The target is cilia- and flagella-associated protein 36 from Heterotrichida, possibly just one domain of it.

Target sequence: MNINLEDTIQVLIQLEKVFTEPEFICDIEELLNSNLTLFDDGEQSIQCHEIYLQFTGKVEKVLEDFVRSQSISEETVFNYCKQLYENDSQALTCFEYILAACDYNDFLEMMLTRKNLLEWRGEQDLS

Starting minibinder sequence: MSIEELNEILRILDPIEEALYEYFDEAKELQEENADDEDVYDYYYELQRILIILIRRVEKIQYRIARELKKAKKKQ

Here is the predicted structure of the unmutated complex.
């Protein structure tokens, strides 16, 4: 439990930097936004789980490269994210991706939330 | 919040996000046009990152409001 706050903040700043790389963001957001209509709050199809695995693959790739560059473990990164998430769940972009990659229900909630906005935009075009 | 207030918030945020995407696209174009000048290239790269952060934060608000709006409509 002797986590140095300054070291934690510096690691999280660097983590946020890699998760906001323009090419990464464009790639992962295209995956999510192109498949929003597959997700409903009911029964989950095999394709939904395949999209989830593609998503987790992209996030894990970035995390693996990051932990290697920082000489820390993925467990340490997860613990830093959990600590800040408990204080401000919306503080960093990386929280959305990392937490959704760890739990399909969190991923599903993210997709359904994004889908709600897409539906609202479609309704505005008709009115 | 009422259904009309939630709709109004989304109507205000939508063009703001659109403008941020336009600024992002412009920054990306300027980065590519200045690939031979490392300082200028790096400047527009960091601007893209900042714009991504702003877009994501605006979108998180939009997502929450759209979810609340859908819930409110179901109660009608």
């Amino acid at each position: 439990m002797n986590i140095n706050l300054e070291d934690t903040i510096q690691v999280l700043i660097q983590l946020e930097k890699v998760f906001t790389e323009p090419e990464f963001i464009c790639d992962i957001e295209e995956l999510l936004n192109s498949n929003l209509t597959l997700f409903d709050d009911g029964e989950q199809s095999i394709q939904c789980h395949e999209i989830y695995l593609q998503f987790t693959g992209k996030v894990e790739k970035v995390l693996e490269d990051f932990v290697r560059s920082q000489s820390i473990s993925e467990e340490t990164v997860f613990n830093y994210c959990k600590q800040l998430y408990e204080n401000d769940s919306q503080a960093l972009t990386c929280f959305e991706y990392i937490l959704a990659a760890c739990d399909y229900n969190d991923f599903l909630e993210m997709m359904l939330t994004r889908k709600n906005l897409l539906e609202w935009r479609g309704e505005q075009d008709l009115s | 919040m009422s259904i009309e207030e939630l709709n109004e918030i989304l109507r205000i945020l939508d063009p703001i996000e659109e403008a941020l995407y336009e600024y992002f696209d412009e920054a990306k174009e300027l980065q590519e046009e200045n690939a031979d000048d490392e300082d200028v290239y790096d400047y527009y790269y960091e601007l893209q990152r900042i714009l991504i952060i702003l877009i994501r934060r605006v979108e998180k608000i939009q997502y929450r409001i759209a979810r609340e709006l859908k819930k409110a409509k179901k109660k009608q």

Every structure and outcome here reflects how a structure prediction model sees the interface, and none is a laboratory measurement.

## Round 1: positions 52 and 66

With I52K and A66L, the binder is far inferior to the starting design by the score. I52 rests against the target's T20, P22 and I25, whereas lysine keeps only I25. L66 adds target W120 to alanine's contacts, but binder K70 and K73 lose their salt bridges. Putting a charge in a largely nonpolar spot is a plausible cost, though either mutation could be responsible.

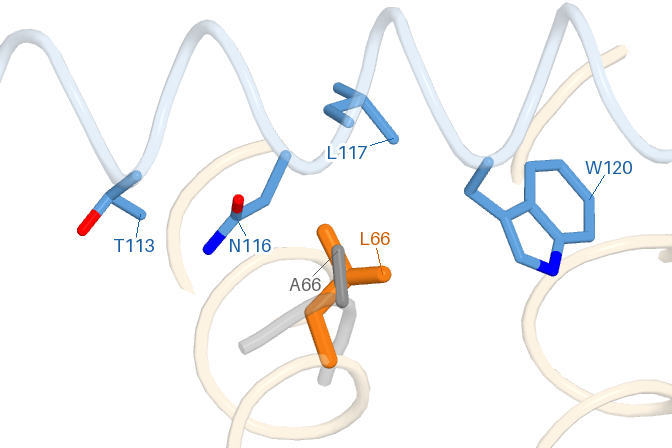
A66L beside target T113, N116, L117 and W120, with the old side chain gray, the new one orange and target residues blue. Here and below, any dashes link polar atoms that lie close in one sampled model; the text goes by what most predictions agree on, which may be fewer bonds.

## Round 2: positions 45 and 46

Y45L and E46Q leave the score essentially unchanged, so the starting design stays. Leucine gives up tyrosine's hydrogen bond to target E21 but still lies against P22, suggesting that the bond is dispensable. Position 46 makes no stable target contact either way.

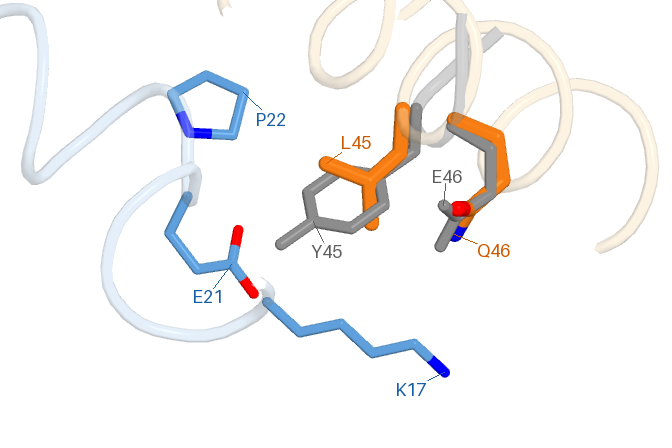
Y45L and E46Q with target K17, E21 and P22.

## Round 3: positions 46 and 62

The pair E46M and Q62E is far inferior by the score and is dropped. The model cannot place this variant reliably, so its contacts are unknown. Since E46 has no lasting target contact and Q62 leans on target L117, a negative charge beside that leucine is the likelier problem.

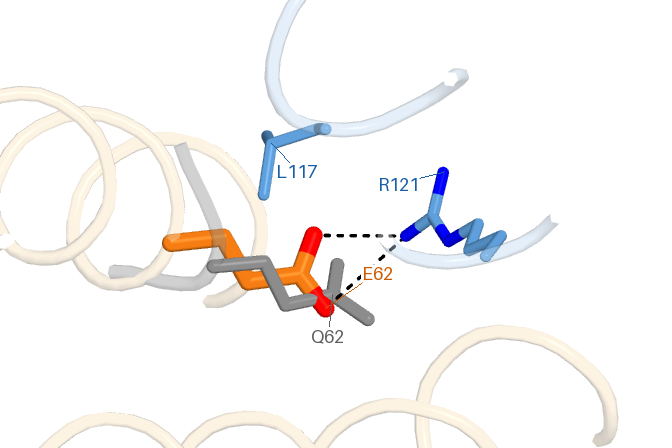
Q62E near target L117 and R121.

## Round 4: positions 10 and 63

L10W with Y63V scores as far inferior to the starting design. Again, no trustworthy binding pose emerges. Originally, L10 meets target W120, and Y63 covers target T113, R114 and L117. Tryptophan may crowd the first site, while valine, short and less suited to a helix, may leave the second underfilled.

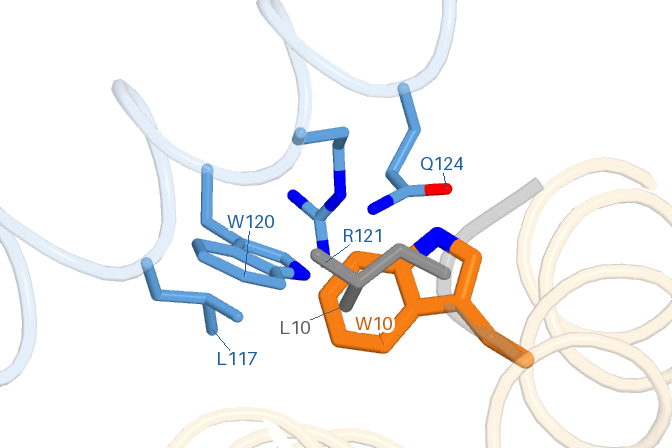
L10W near target L117, W120, R121 and Q124.

## Round 5: positions 62 and 63

Combining Q62E and Y63P gives a design that is far inferior by the score. Its placement on the target is uncertain. Both original residues touch target L117, and proline both removes the large ring and lacks the backbone NH that a helix needs. Q62E also features in round 3, so proline may not be the only cause.

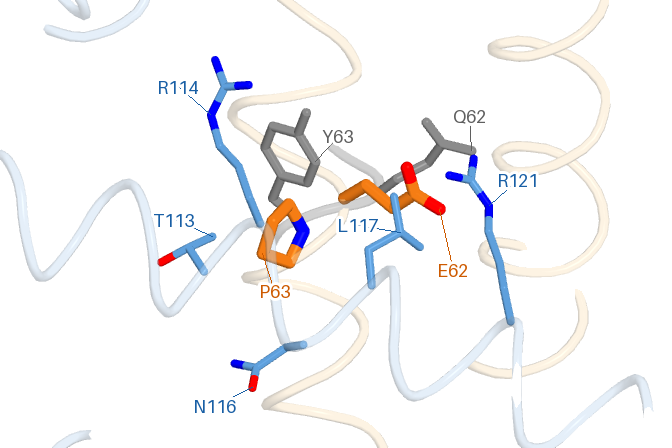
Y63P and Q62E, laid onto the earlier design's pose, with target T113, R114, N116, L117 and R121.

## Round 6: positions 24 and 49

F24Y and R49E are, together, far inferior by the score, and the starting design remains. The model finds no convincing arrangement for the complex. F24 normally sits against target P22 and C26, while R49 lies along target K17 and hydrogen-bonds to T20. Reversing its charge near acidic target E16 and E21 could hurt, as could the new hydroxyl at 24.

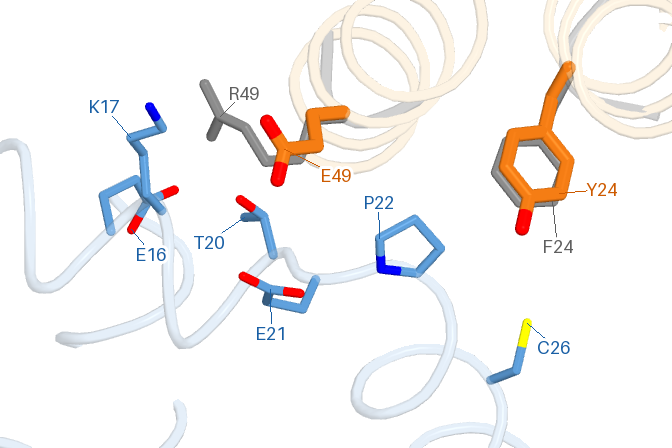
R49E and F24Y with target E16, K17, T20, E21, P22 and C26.

## Round 7: positions 7, 48 and 63

By the score, the combination of N7S, Q48Y and Y63F is inferior, and it is set aside. F63 keeps tyrosine's target contacts, and Y48 still meets target P22. However, serine loses N7's hydrogen bond to target W120, and binder F24 comes away from P22 and C26. Either loss could explain the decline.

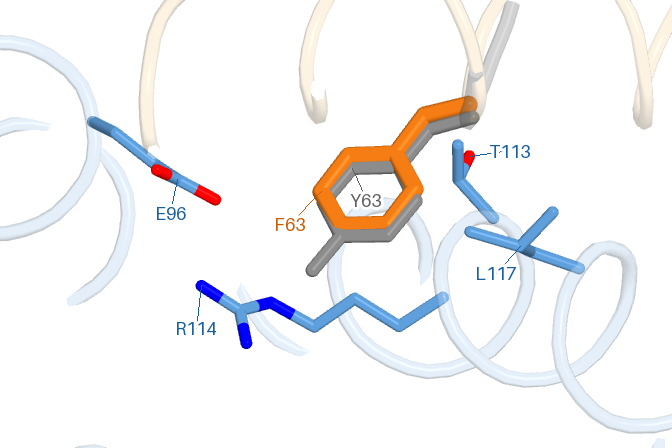
Y63F with target E96, T113, R114 and L117.

## Round 8: positions 28 and 66

K28R with A66V is superior by the score and becomes the best design so far. Arginine reaches target C26, where lysine has no steady partner. Valine keeps alanine's contacts with target N116 and L117 while supplying more nonpolar surface. Binder D14 also settles against target W120, and binder R49 against P22. A closer overall fit may account for the gain.

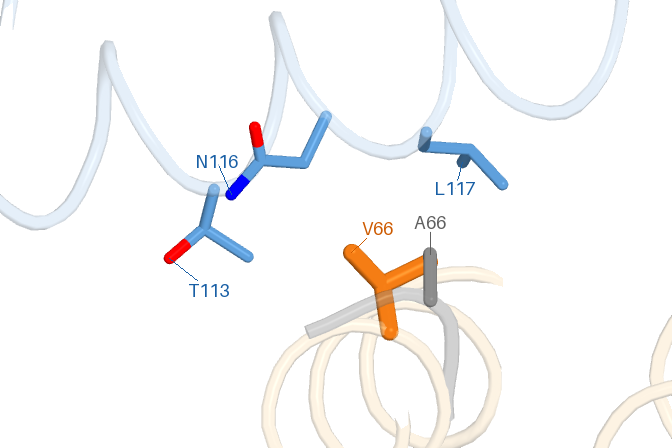
A66V beside target T113, N116 and L117.

## Round 9: positions 62, 63 and 73

Adding Q62M, Y63R and K73R yields a superior design by the score, and all three carry forward. Methionine offers target L117 a nonpolar neighbor. R63 covers T113, R114 and L117 as tyrosine does, and adds a salt bridge to target E96 despite the positive R114 nearby. R73 turns a marginal contact with target E123 into a salt bridge. All are chemically sensible, but their contributions cannot be separated here.

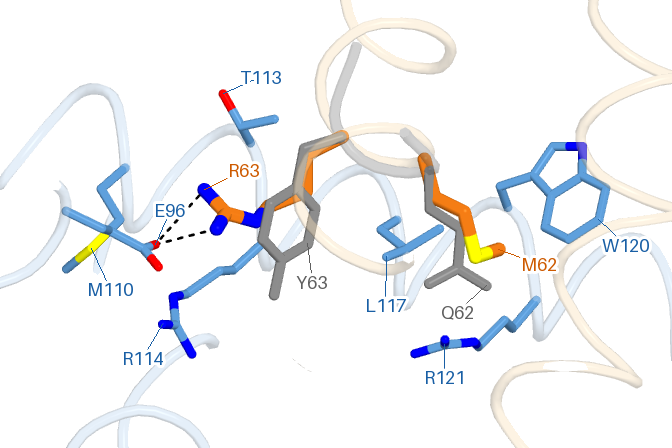
Y63R and Q62M with target E96, M110, T113, R114, L117, W120 and R121.

## Round 10: positions 6, 28 and 73

L6I, R28K and R73K score about level with the best design so far and are not kept. Position 6 has no steady target contact, and K28 loses only a faint one with target C26. K73 gives up the salt bridge to target E123, which suggests that this bridge is not the main source of round 9's gain.

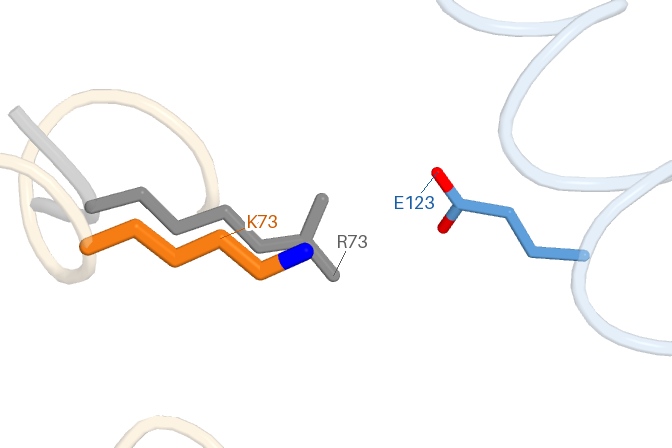
R73K beside target E123.

## Round 11: positions 17 and 56

The score hardly moves with E17D and R56H, so neither is adopted. Aspartate preserves the salt bridge to target R121. Histidine keeps contact with target T93 and trades arginine's salt bridges to E29 and E96 for a hydrogen bond to E96. It also avoids a like charge near target R114, which may offset the loss.

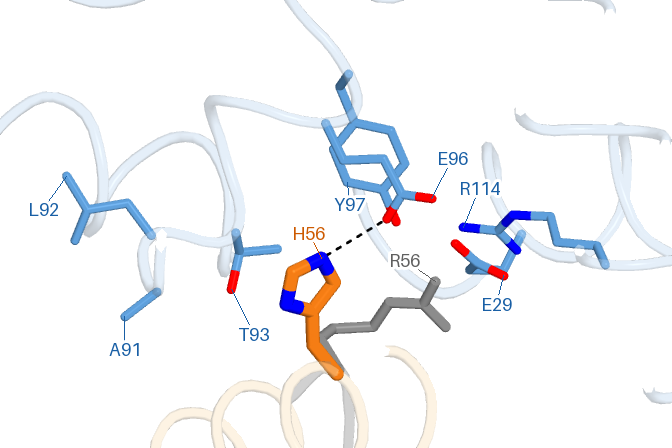
R56H with target E29, T93, E96, Y97 and R114.

## Round 12: positions 10, 56 and 69

A variant carrying L10V, R56K and L69Y ties, roughly, with the best design so far, which stays. Valine still touches target W120, and Y69 meets that ring more fully than leucine does. K56 keeps the bridge to target E29, loses the one to E96 and hydrogen-bonds to Y97. Position 56 seems to accept several polar arrangements.

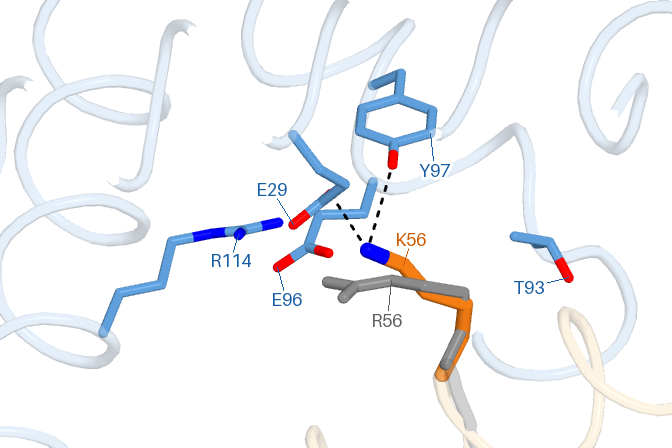
R56K with target E29, T93, E96, Y97 and R114.

## Round 13: positions 11 and 17

R11Q and E17I make no real difference to the score and are left behind. Glutamine reproduces arginine's contact with target W120 and its hydrogen bond to Q124. Isoleucine cannot form E17's salt bridge to target R121, so neither original charge appears essential.

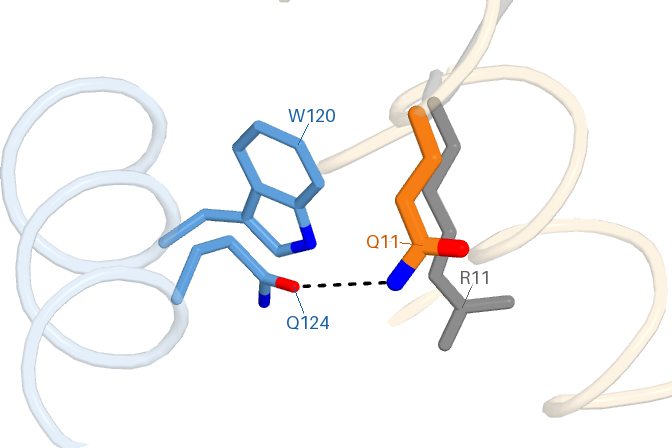
R11Q beside target W120 and Q124.

## Round 14: positions 59 and 64

E59D and R64Q produce a design that is superior by the score, the new best so far. The shorter aspartate escapes an unfavorable approach to target E29 but gives up a salt bridge to R114. Position 64 only grazes target Q90, before and after. Binder R57 shifts its hydrogen bond from the backbone of target A91 to that of Q90. Reduced repulsion may help, but these contacts do not clearly explain the gain.

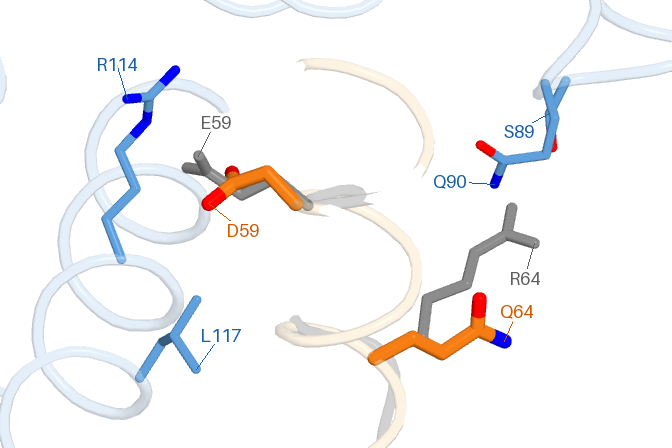
E59D and R64Q with target S89, Q90, R114 and L117.

## Round 15: positions 10, 48 and 69

The set L10W, Q48R and L69R is far inferior by the score and is discarded. W10 spreads across target L117, W120 and R121, R69 meets W120, and R48 stays on target P22. Meanwhile, binder N7, R11 and D14 all lose their hold on W120. The bulky tryptophan may displace its neighbors, which would also fit round 4, although it is never tested alone.

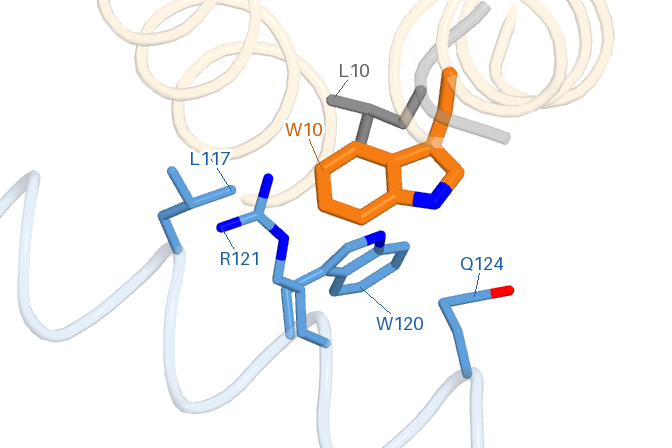
L10W with target L117, W120, R121 and Q124.

## Round 16: positions 45 and 60

With Y45H and K60T, the score is about the same, and the best design so far stands. Histidine remains against target P22 and hydrogen-bonds to E21. Threonine only brushes target Q90, where lysine makes fuller contact. Binder R49 gains a salt bridge to E21, possibly compensating.

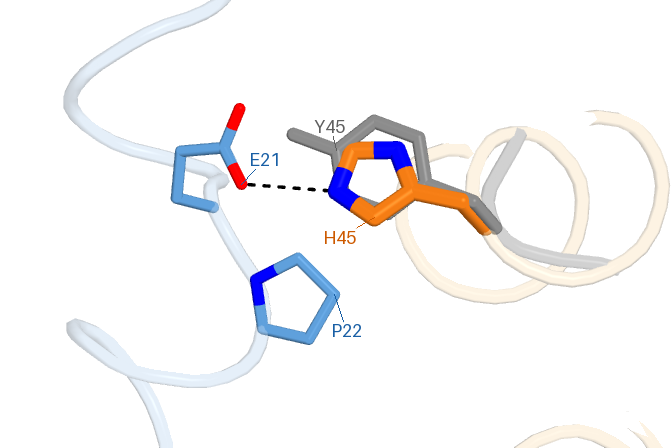
Y45H beside target E21 and P22.

## Round 17: positions 11 and 28

R11Q paired with R28K is neither superior nor inferior by the score, and is not retained. Q11 again rests on target W120 and hydrogen-bonds to Q124. K28 loses the salt bridge that R28 now makes with target E23. As in round 10, arginine at 28 seems optional.

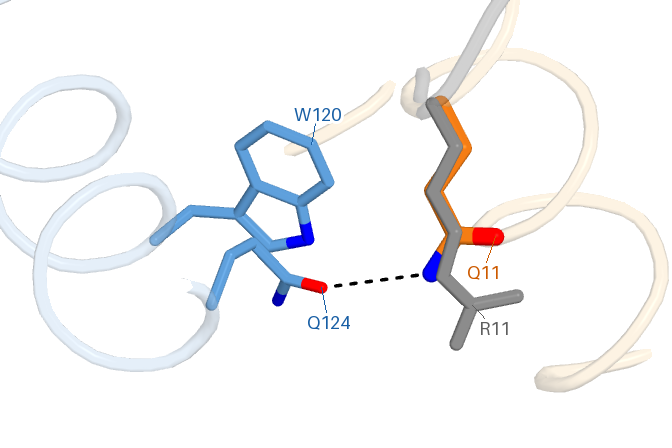
R11Q with target W120 and Q124.

## Round 18: positions 52 and 63

I52T and R63K leave the binder far inferior by the score, so both are dropped. Threonine keeps target T20 and I25 but loses P22, as lysine does in round 1. K63 retains the salt bridge to target E96, yet loses the hydrogen bond to T113 and the packing against R114 and L117. Charge alone seems unable to replace close fit, though the blame could lie at either position.

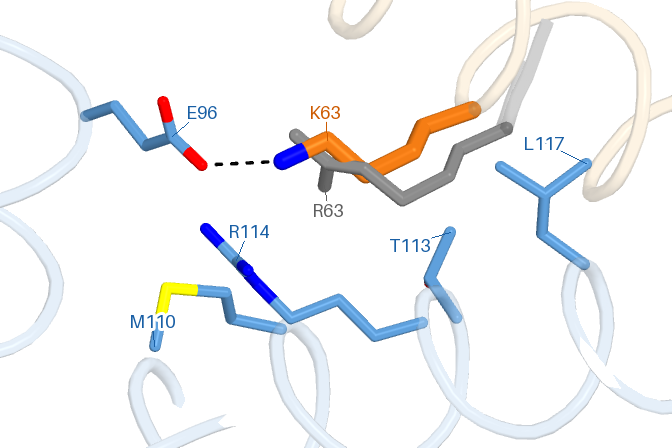
R63K with target E96, M110, T113, R114 and L117.

## Round 19: positions 60 and 66

K60R with V66A comes out roughly even by the score and is not carried forward. Position 60 switches from target Q90 to E96. Alanine keeps target L117 and makes a backbone hydrogen bond to N116, but loses W120, while binder K70 lets go of N116. Valine therefore seems dispensable, unless R60 compensates.

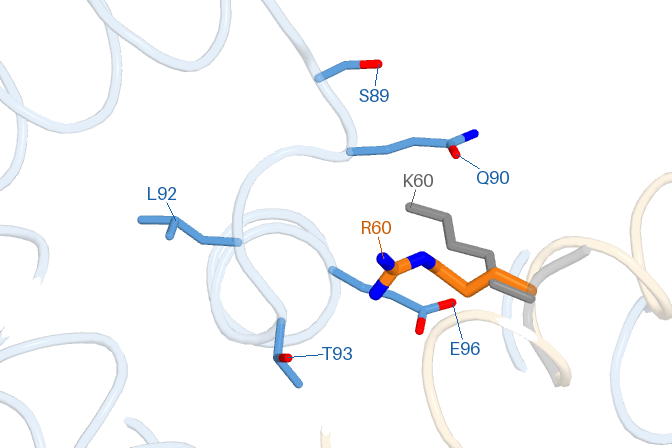
K60R with target S89, Q90, L92, T93 and E96.

## The resulting design

The best design overall comes from round 14 and carries K28R, E59D, Q62M, Y63R, R64Q, A66V and K73R. It is far superior to the starting design by the score, and its interface is predicted with confidence.

Final sequence: MSIEELNEILRILDPIEEALYEYFDEARELQEENADDEDVYDYYYELQRILIILIRRVDKIMRQIVRELKKARKKQ

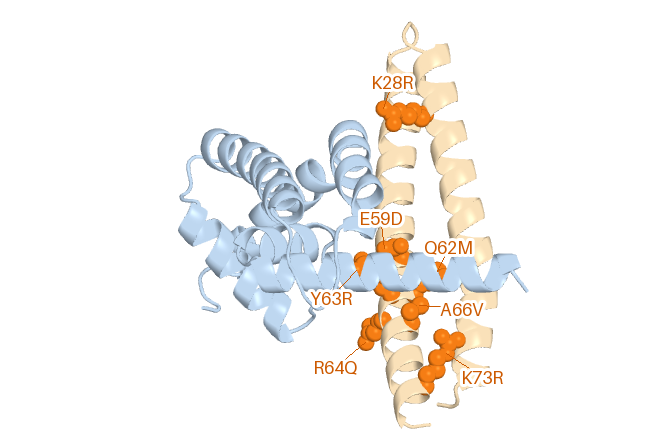
The whole final complex, with the target pale blue, the binder pale orange and side chains that differ from the start as orange spheres.

## What this target wants

The predictions favor a binder that covers two largely nonpolar patches and pairs with the charges between them. Because mutations come in groups, preferences at single positions are inferences.

At the target's T20, P22, I25 and C26, they favor isoleucine at binder position 52, supported by F24 and R49. Position 45 accepts tyrosine, leucine or histidine, all of which touch P22.

At the target's L117 and W120, they favor a modest aliphatic residue at binder position 10, an uncharged one such as methionine at 62, and valine or alanine at 66, with N7 hydrogen-bonding to W120. Arginine suits position 63 because it both spans target T113, R114 and L117 and reaches E96. The best design also has aspartate at 59, clear of target E29, and glutamine at 64. Binder positions 11, 17, 28, 56, 60 and 73 tolerate substitution.

The predictions argue against lysine or threonine at 52, tryptophan at 10, glutamate at 49 or 62, and valine, proline or lysine at 63. Overall, they favor preserving the fit around target P22, L117 and W120 over collecting salt bridges at the edges.